# Minibinder variants against a DUF3037 domain-containing protein

The target is a DUF3037 domain-containing protein from *Clostridioides difficile*.

Target sequence: MINVQYSIFCYYPSVESKDSIALGILFYDKTNNICEFKTIKKLQKLKSFNDELDIDIVKLQLEAIKEEIQESVLRGNFDIKDYTKFYINELKFTEVVCMEINEEFQDFIDSCTKQYMPVIFD

Starting binder sequence: HHRQERLLARSFNAQVRILYTYYEAEHAKKGLTFNDDKGLGADAAYRKYRALEADFLNKVAAVKAQ

In silico complex, binder last:
């Protein structure tokens, strides 16, 4: 059994709307200290849902997040709940889900990615 | 240019974390959780965040214009 934590990185097009678009999922295997940030692959598809979204800024933030997490994990100071607290404009992490799993970490990642990020955005 | 833009995003993210870490710690000293609380400096934190965001976007635009 391994302890996993995850949080979904979402774009909220409107402050008043509860609608969100998943841009990525941050996974942390707490037992083995392994972190993975799975991101949407076809960012250009986001323009069909909101052409006001600055794709270049979204891409920059996704890349920055990947680098920040890798460095923090290597230094031994990564805390997913602390990392995911902050607002970045309309880009926010969801509340962290904590659970135990009996499957391989990668299999869990694959099933969660299919669940939270529909094929159209992959 | 893309490496410069990525470094700007990293710097912006770091400044935002320092900002909110400061305000979260100040609320914790008073036994409070940091939320959008107008009476404890949440508005001030948000205004500082928006200034950092504007500076970041201006710098990215300047790099792209080169």
């Amino acid at each position: 059994m391994i302890n996993v934590q995850y949080s979904i990185f979402c774009y909220y097009p409107s402050v008043e709307s509860k609608d969100s678009i998943a841009l990525g999922i941050l996974f942390y295997d707490k037992t083995n200290n392994i972190c993975e940030f799975k991101t949407i692959k076809k960012l250009q598809k986001l323009k069909s849902f909101n052409d006001e979204l600055d794709i270049d800024i979204v891409k920059l933030q996704l890349e920055a997040i990947k680098e920040e997490i890798q460095e923090s994990v290597l230094r031994g100071n990564f805390d997913i709940k602390d990392y995911t607290k902050f607002y970045i404009n309309e880009l926010k992490f969801t509340e962290v889900v904590c659970m135990e799993i009996n499957e391989e970490f990668q299999d869990f990642i694959d099933s969660c990615t299919k669940q939270y990020m529909p094929v159209i955005f992959d | 240019h893309h490496r410069q833009e990525r470094l700007l995003a990293r710097s912006f993210n770091a400044q935002v974390r320092i900002l909110y870490t400061y305000y979260e710690a100040e609320h914790a000293k008073k036994g409070l959780t940091f939320n959008d609380d107008k009476g404890l400096g949440a508005d001030a934190a948000y205004r500082k965040y928006r200034a950092l965001e504007a500076d970041f976007l201006n710098k990215v635009a300047a790099v792209k214009a080169q």

All structures here are predicted, and the binding outcomes are computed from their interfaces rather than measured.

## Round 1: p.Ala9Met

The mutation p.Ala9Met, in the binder's first helix, is predicted to stabilize the complex greatly relative to the starting design. Ala9 touches only target Leu60, whereas methionine also reaches target Gln61 and Ala64. Its long, flexible, nonpolar side chain probably fills space that alanine leaves empty. Elsewhere, binder Tyr20 gains contact with target Ile88 and binder Arg50 pairs with target Glu90, although binder Val60 leaves target Leu60. This variant becomes the current lead.

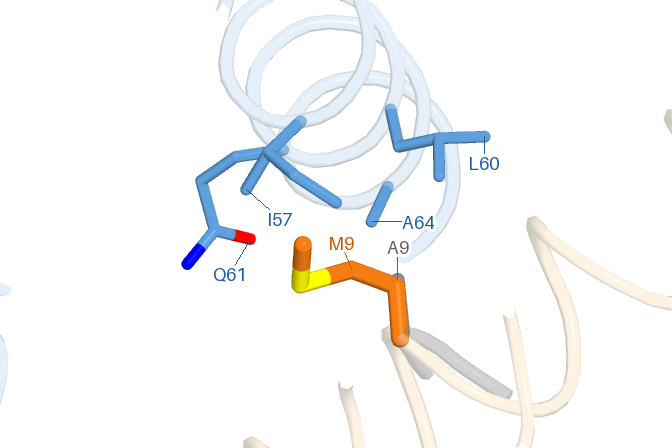
The p.Ala9Met site, with the old side chain in gray, the new one in orange, and target Ile57, Leu60, Gln61 and Ala64 in blue. Only one of the repeated predictions is pictured each time, with dashes for its possible hydrogen bonds; some don't hold up in repeat predictions, and the text doesn't count them.

## Round 2: p.Glu5Tyr

One helical turn earlier, p.Glu5Tyr is predicted to destabilize the complex severely compared with the current lead. Both side chains rest against target Leu60, so the larger ring finds no new partner. Binder His2 loses its packing against target Glu63, and the binder's recently gained Tyr20 and Arg50 contacts disappear. The extra bulk may shift how the helix sits. Glu5 stays.

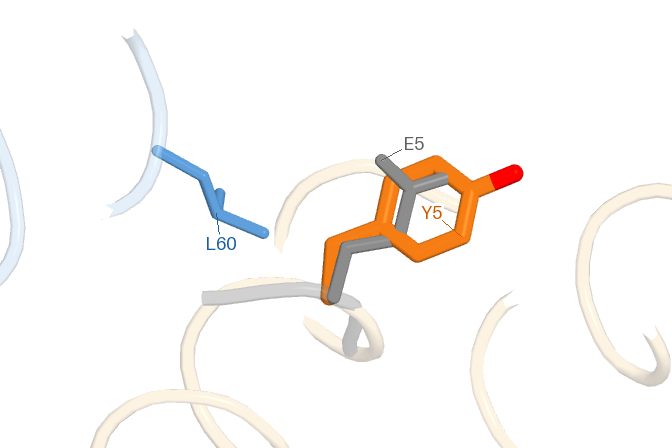
Binder mutation p.Glu5Tyr beside target Leu60.

## Round 3: p.Tyr20Glu

A large destabilization is predicted for p.Tyr20Glu, farther along the first helix. Tyr20 lies against target Phe86 and Ile88, and glutamate trades that packing for a hydrogen bond to the backbone of target Tyr87. A charged group seems a poor substitute for a ring on this hydrophobic patch. Salt bridges from binder Arg10 to target Glu68 and from binder Arg50 to target Glu90 also go. The current lead keeps Tyr20.

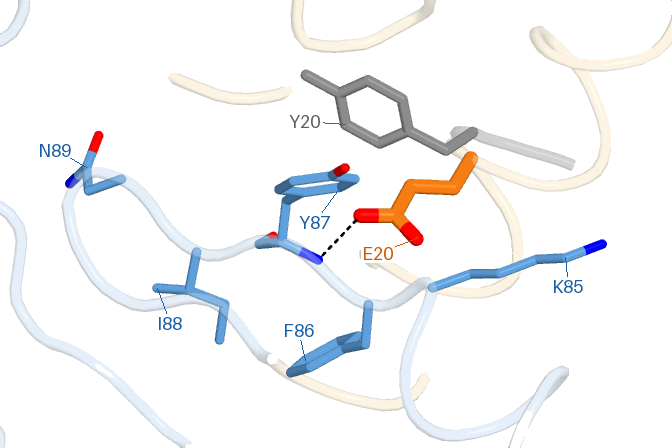
The p.Tyr20Glu site with target Lys85, Phe86, Tyr87, Ile88 and Asn89.

## Round 4: p.Met9Ser

With p.Met9Ser, the complex is predicted to be far less stable, and the mutation is dropped. The variant cannot be placed reliably on the target, so its contacts are unknown. Small, polar serine presumably cannot replace methionine's packing across target Leu60, Gln61 and Ala64, which agrees with the poorer showing of alanine here.

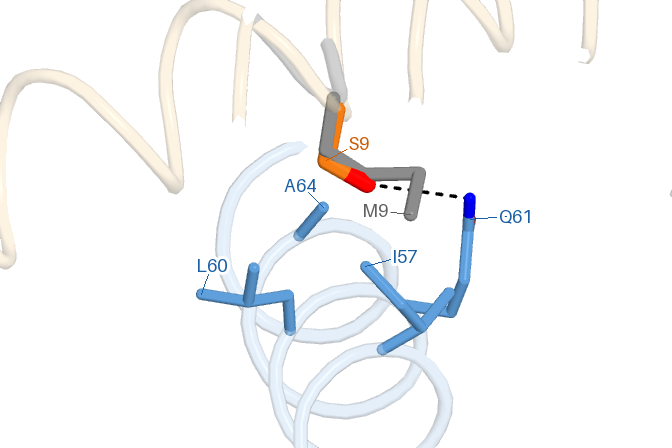
Binder mutation p.Met9Ser near target Ile57, Leu60, Gln61 and Ala64.

## Round 5: p.Arg17Trp

Introducing p.Arg17Trp into the first helix is predicted to destabilize the complex. Arg17 both leans on target Phe86 and donates a hydrogen bond to the backbone of target Tyr83. Tryptophan contacts target Asp82 and Phe86 but loses that bond, while binder Tyr20 parts from target Ile88. The site appears to suit a flexible chain with a polar tip better than a rigid ring, and Arg17 is retained.

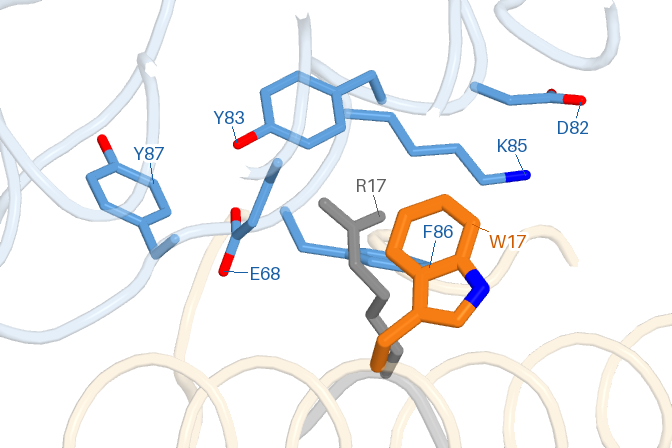
The p.Arg17Trp site among target residues including Asp82, Tyr83 and Phe86.

## Round 6: p.Tyr46Phe

In the binder's second helix, p.Tyr46Phe lowers the predicted stability of the complex. Tyr46 only grazes target Asn89, and phenylalanine, lacking the hydroxyl, makes no lasting contact. A polar tip may be useful here, though so faint a contact explains little alone. Binder Arg10, Tyr20 and Arg50 also lose their links to target Glu68, Ile88 and Glu90, respectively. The current lead is unchanged.

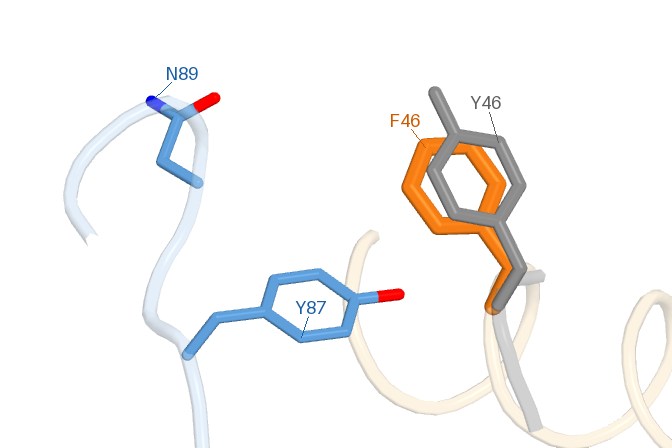
Binder mutation p.Tyr46Phe with target Tyr87 and Asn89.

## Round 7: p.Asn13Glu

The mutation p.Asn13Glu, midway along the first helix, is predicted to destabilize the complex sharply. Asn13 forms hydrogen bonds with target Gln61 and Glu68 and touches target Tyr87. The variant yields no dependable bound arrangement. A likely reason is that glutamate removes the amide's hydrogen bond donor and puts a negative charge beside target Glu68. Asn13 remains.

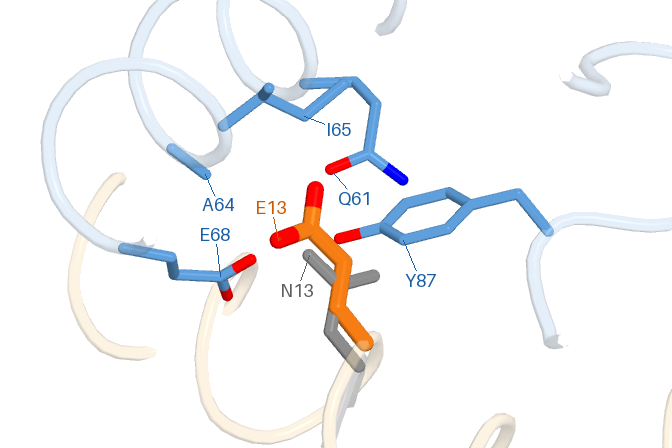
The p.Asn13Glu variant laid onto the earlier design's pose, with target Gln61, Ala64, Ile65, Glu68 and Tyr87.

## Round 8: p.Tyr20Trp

Enlarging the ring through p.Tyr20Trp is predicted to destabilize the complex. Tryptophan keeps tyrosine's contact with target Phe86 but misses target Ile88, which binder Phe12 and Tyr49 touch instead. The same salt bridges go as in round 3. The penalty is smaller than with glutamate, suggesting that an aromatic ring helps and that tyrosine has the better shape. Tyr20 is kept.

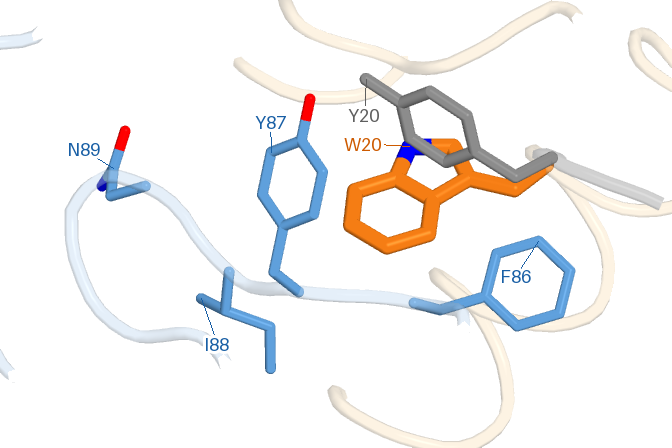
Binder mutation p.Tyr20Trp facing target Phe86, Tyr87, Ile88 and Asn89.

## Round 9: p.Arg10Gln

Predicted stability falls steeply with p.Arg10Gln in the first helix. Arg10 forms salt bridges with an acidic cluster on the target, made of Glu67, Glu68 and Glu71. Glutamine still lies against target Ala64 and Glu68 and hydrogen bonds to target Glu67, but it is neutral and the salt bridges vanish. Positive charge therefore seems to matter beyond polarity alone, and the current lead retains Arg10.

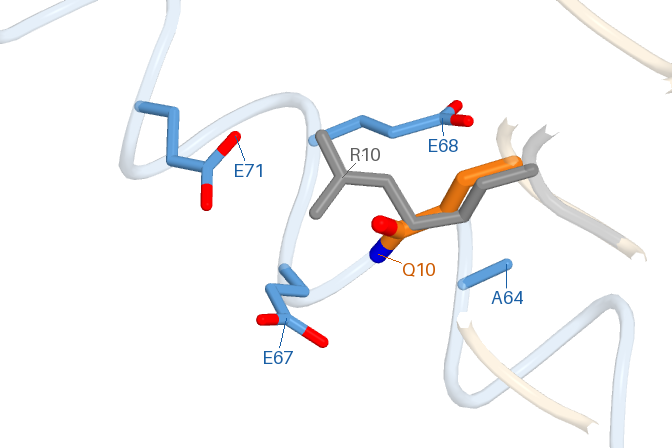
The p.Arg10Gln site with target Ala64, Glu67, Glu68 and Glu71.

## Round 10: p.Tyr20Glu and p.Arg50Lys

Together, p.Tyr20Glu and p.Arg50Lys are predicted to destabilize the complex heavily. Binder Glu20 touches target Tyr87 and bonds to its backbone, giving up tyrosine's packing against target Phe86 and Ile88. In the binder's second helix, Lys50 keeps arginine's charge but not its salt bridge to target Glu90. Because p.Tyr20Glu alone already brings a large penalty and loses that bridge, lysine's own effect is unclear. Neither mutation is adopted.

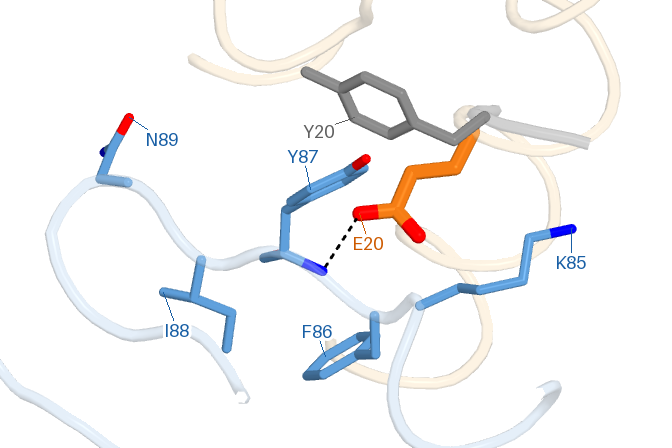
Binder mutation p.Tyr20Glu alongside the target stretch from Lys85 to Asn89.

## Round 11: p.Glu24Ile

Late in the first helix, p.Glu24Ile is predicted to destabilize the complex strongly. Glu24 forms a salt bridge with target Lys85, while isoleucine finds no persistent partner. Binder Yielding no compensation of similar size, a new contact appears between binder Tyr49 and target Ile88. The lost charge pair is the likeliest cause, and Glu24 stays.

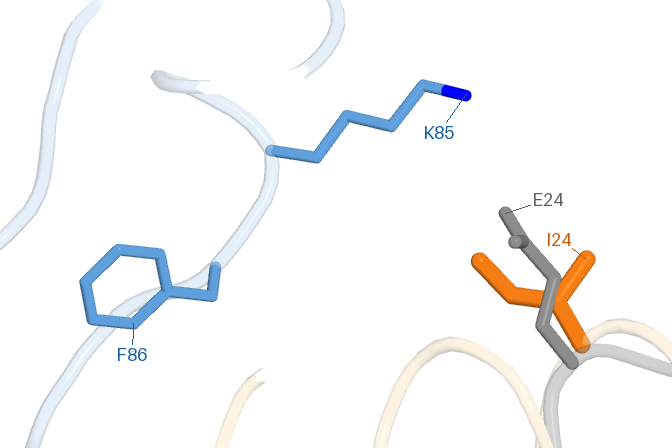
The p.Glu24Ile site next to target Lys85 and Phe86.

## Round 12: p.Arg6Asn and p.Glu24Ile

Combining p.Arg6Asn with p.Glu24Ile gives a far less stable predicted complex. In the current lead, Arg6 touches target Glu63 and pairs with target Glu67, while Glu24 pairs with target Lys85. The variant lacks these charges toward both ends of the first helix, and its placement is too uncertain to assign contacts. Since p.Glu24Ile is costly by itself, the share due to p.Arg6Asn is unknown. Both are discarded.

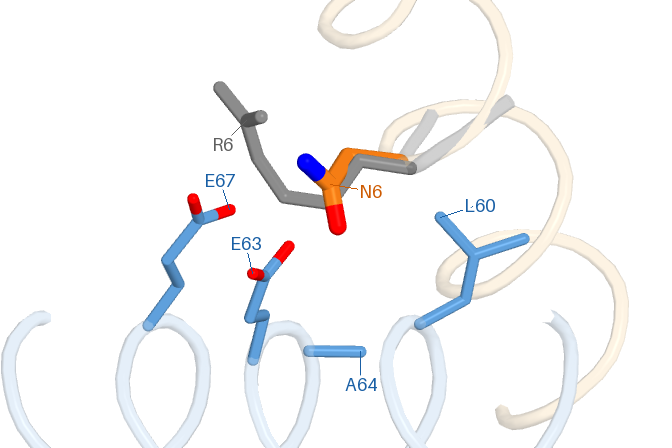
Binder mutation p.Arg6Asn with target Leu60, Glu63, Ala64 and Glu67.

## Round 13: p.Ala44Glu and p.Tyr46Gln

The second-helix pair p.Ala44Glu and p.Tyr46Gln is predicted to stabilize the complex. Binder Gln46 makes a hydrogen bond to target Asn89, which tyrosine only brushes, while position 44 has no regular target partner before or after. Binder Tyr49 gains contact with target Ile88, although binder Glu53 now sits near the like-charged target Glu90. The new bond fits the polar preference suggested by round 6, but neither mutation is tested alone. Both pass into the current lead.

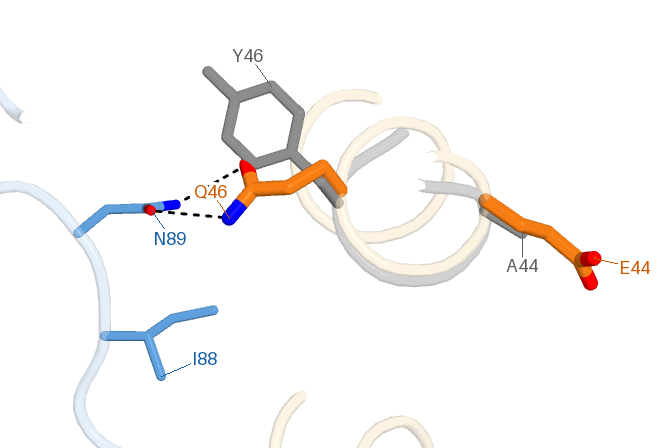
Binder mutations p.Tyr46Gln and p.Ala44Glu with target Ile88 and Asn89.

## Round 14: p.Arg10Ser and p.Arg17Asn

Against the updated lead, p.Arg10Ser with p.Arg17Asn is predicted to destabilize the complex greatly. Binder Arg10 engages the target's acidic cluster. Binder Arg17 now forms a salt bridge with target Asp82, bonds to the backbone of target Asp82 and Tyr83, and rests on target Phe86. No trustworthy pose emerges with the shorter, neutral replacements, probably because they lack both reach and charge. Their effects cannot be separated, and both arginines remain.

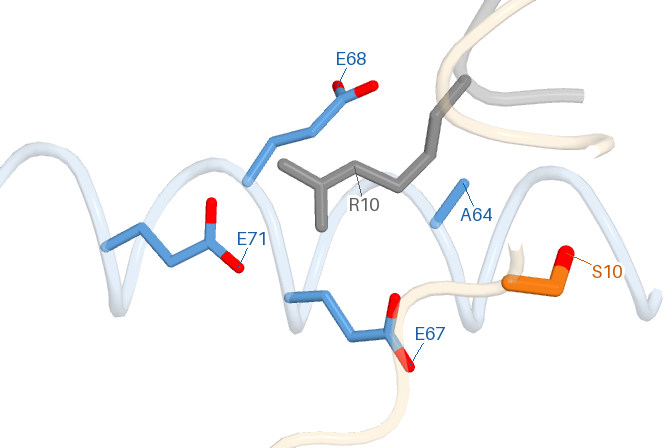
The p.Arg10Ser site, with the variant overlaid on the earlier design's pose beside target Ala64, Glu67, Glu68 and Glu71.

## Round 15: p.His2Tyr

Near the binder's amino terminus, p.His2Tyr leaves the predicted stability of the complex essentially unchanged. His2 touches and hydrogen bonds to target Glu63, whereas tyrosine lies against target Leu60. A polar contact appears to be exchanged for a nonpolar one of similar worth. The current lead keeps His2.

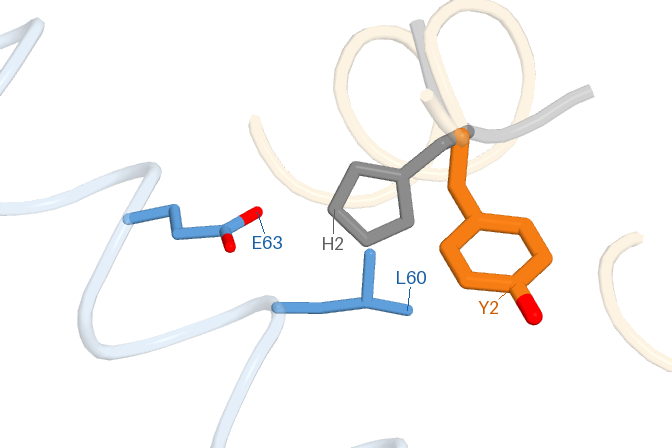
Binder mutation p.His2Tyr near target Leu60 and Glu63.

## Round 16: p.Glu24Gly

For p.Glu24Gly, the prediction is a major destabilization of the complex. Glycine loses both the salt bridge to target Lys85 and the contact with target Phe86, and binder Arg17 lets go of target Asp82. Glycine may also loosen the helix, but the similarly large penalty with isoleucine points to the missing carboxylate as the shared cause. The mutation is not carried forward.

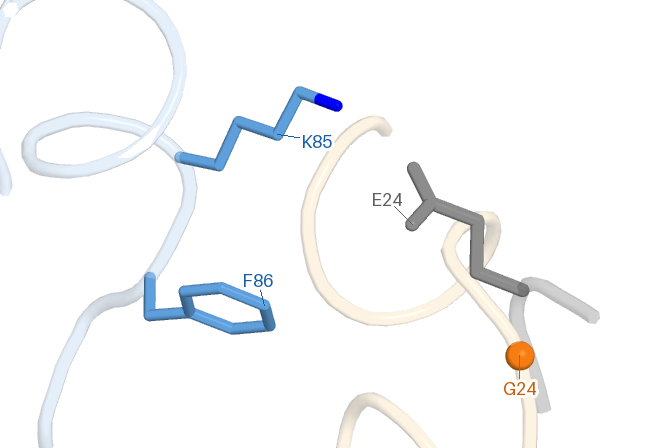
The p.Glu24Gly site with target Lys85 and Phe86.

## Round 17: p.Ala45Phe

In the second helix, p.Ala45Phe is predicted to stabilize the complex. Ala45 has no consistent target contact, but phenylalanine reaches target Ile88, which binder loop residue Asp36 now touches too. Fuller burial of this hydrophobic side chain plausibly outweighs the loss of hydrogen bonds from binder Arg17 to the backbone of target Asp82 and Tyr83. Phe45 joins the current lead.

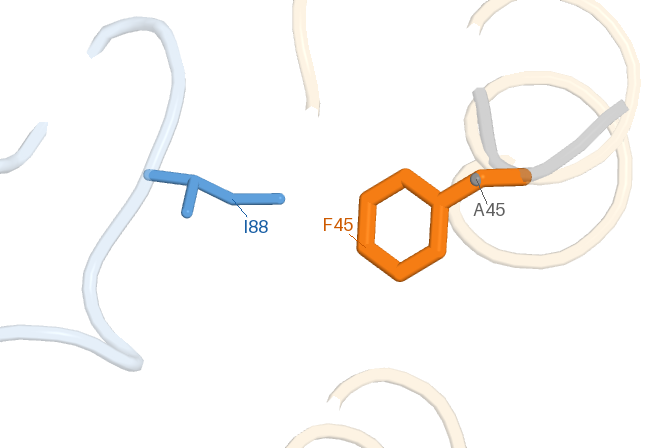
Binder mutation p.Ala45Phe beside target Ile88.

## The design with p.Ala9Met, p.Ala44Glu, p.Ala45Phe and p.Tyr46Gln

The best design of the series carries these four mutations. It is predicted to form a far more stable complex than the starting design, and its interface is modelled with confidence.

Final binder sequence: HHRQERLLMRSFNAQVRILYTYYEAEHAKKGLTFNDDKGLGADEFQRKYRALEADFLNKVAAVKAQ

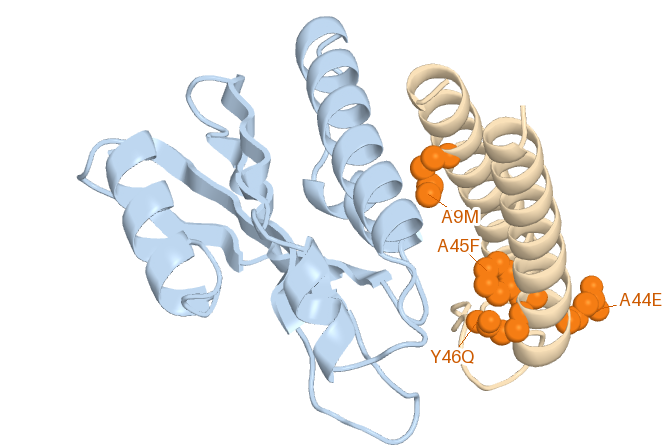
The whole final complex, with the target in pale blue, the binder in pale orange, and side chains that differ from the start as orange spheres.

## What the target wants from a binder

Along the binder's first helix, the predictions favor a long nonpolar side chain at position 9, covering target Leu60, Gln61 and Ala64. Next to it, they favor arginine at 10 for target Glu67, Glu68 and Glu71, and a neutral amide at 13 for target Gln61 and Glu68. Farther on, they prefer arginine at 17 for target Asp82 and Phe86, tyrosine at 20 for target Phe86 and Ile88, and glutamate at 24 for target Lys85.

On the second helix, they favor phenylalanine at 45 against target Ile88. Glutamine at 46 supplies a hydrogen bond to target Asn89, though its benefit is seen only together with binder Glu44.

The predictions argue against small residues at binder position 9, acidic ones at 13 or 20, and removing the charge at 10 or 24. Added bulk depends on location: tyrosine at 2 makes little difference, while tyrosine at 5 and tryptophan at 17 or 20 are each predicted to destabilize the complex.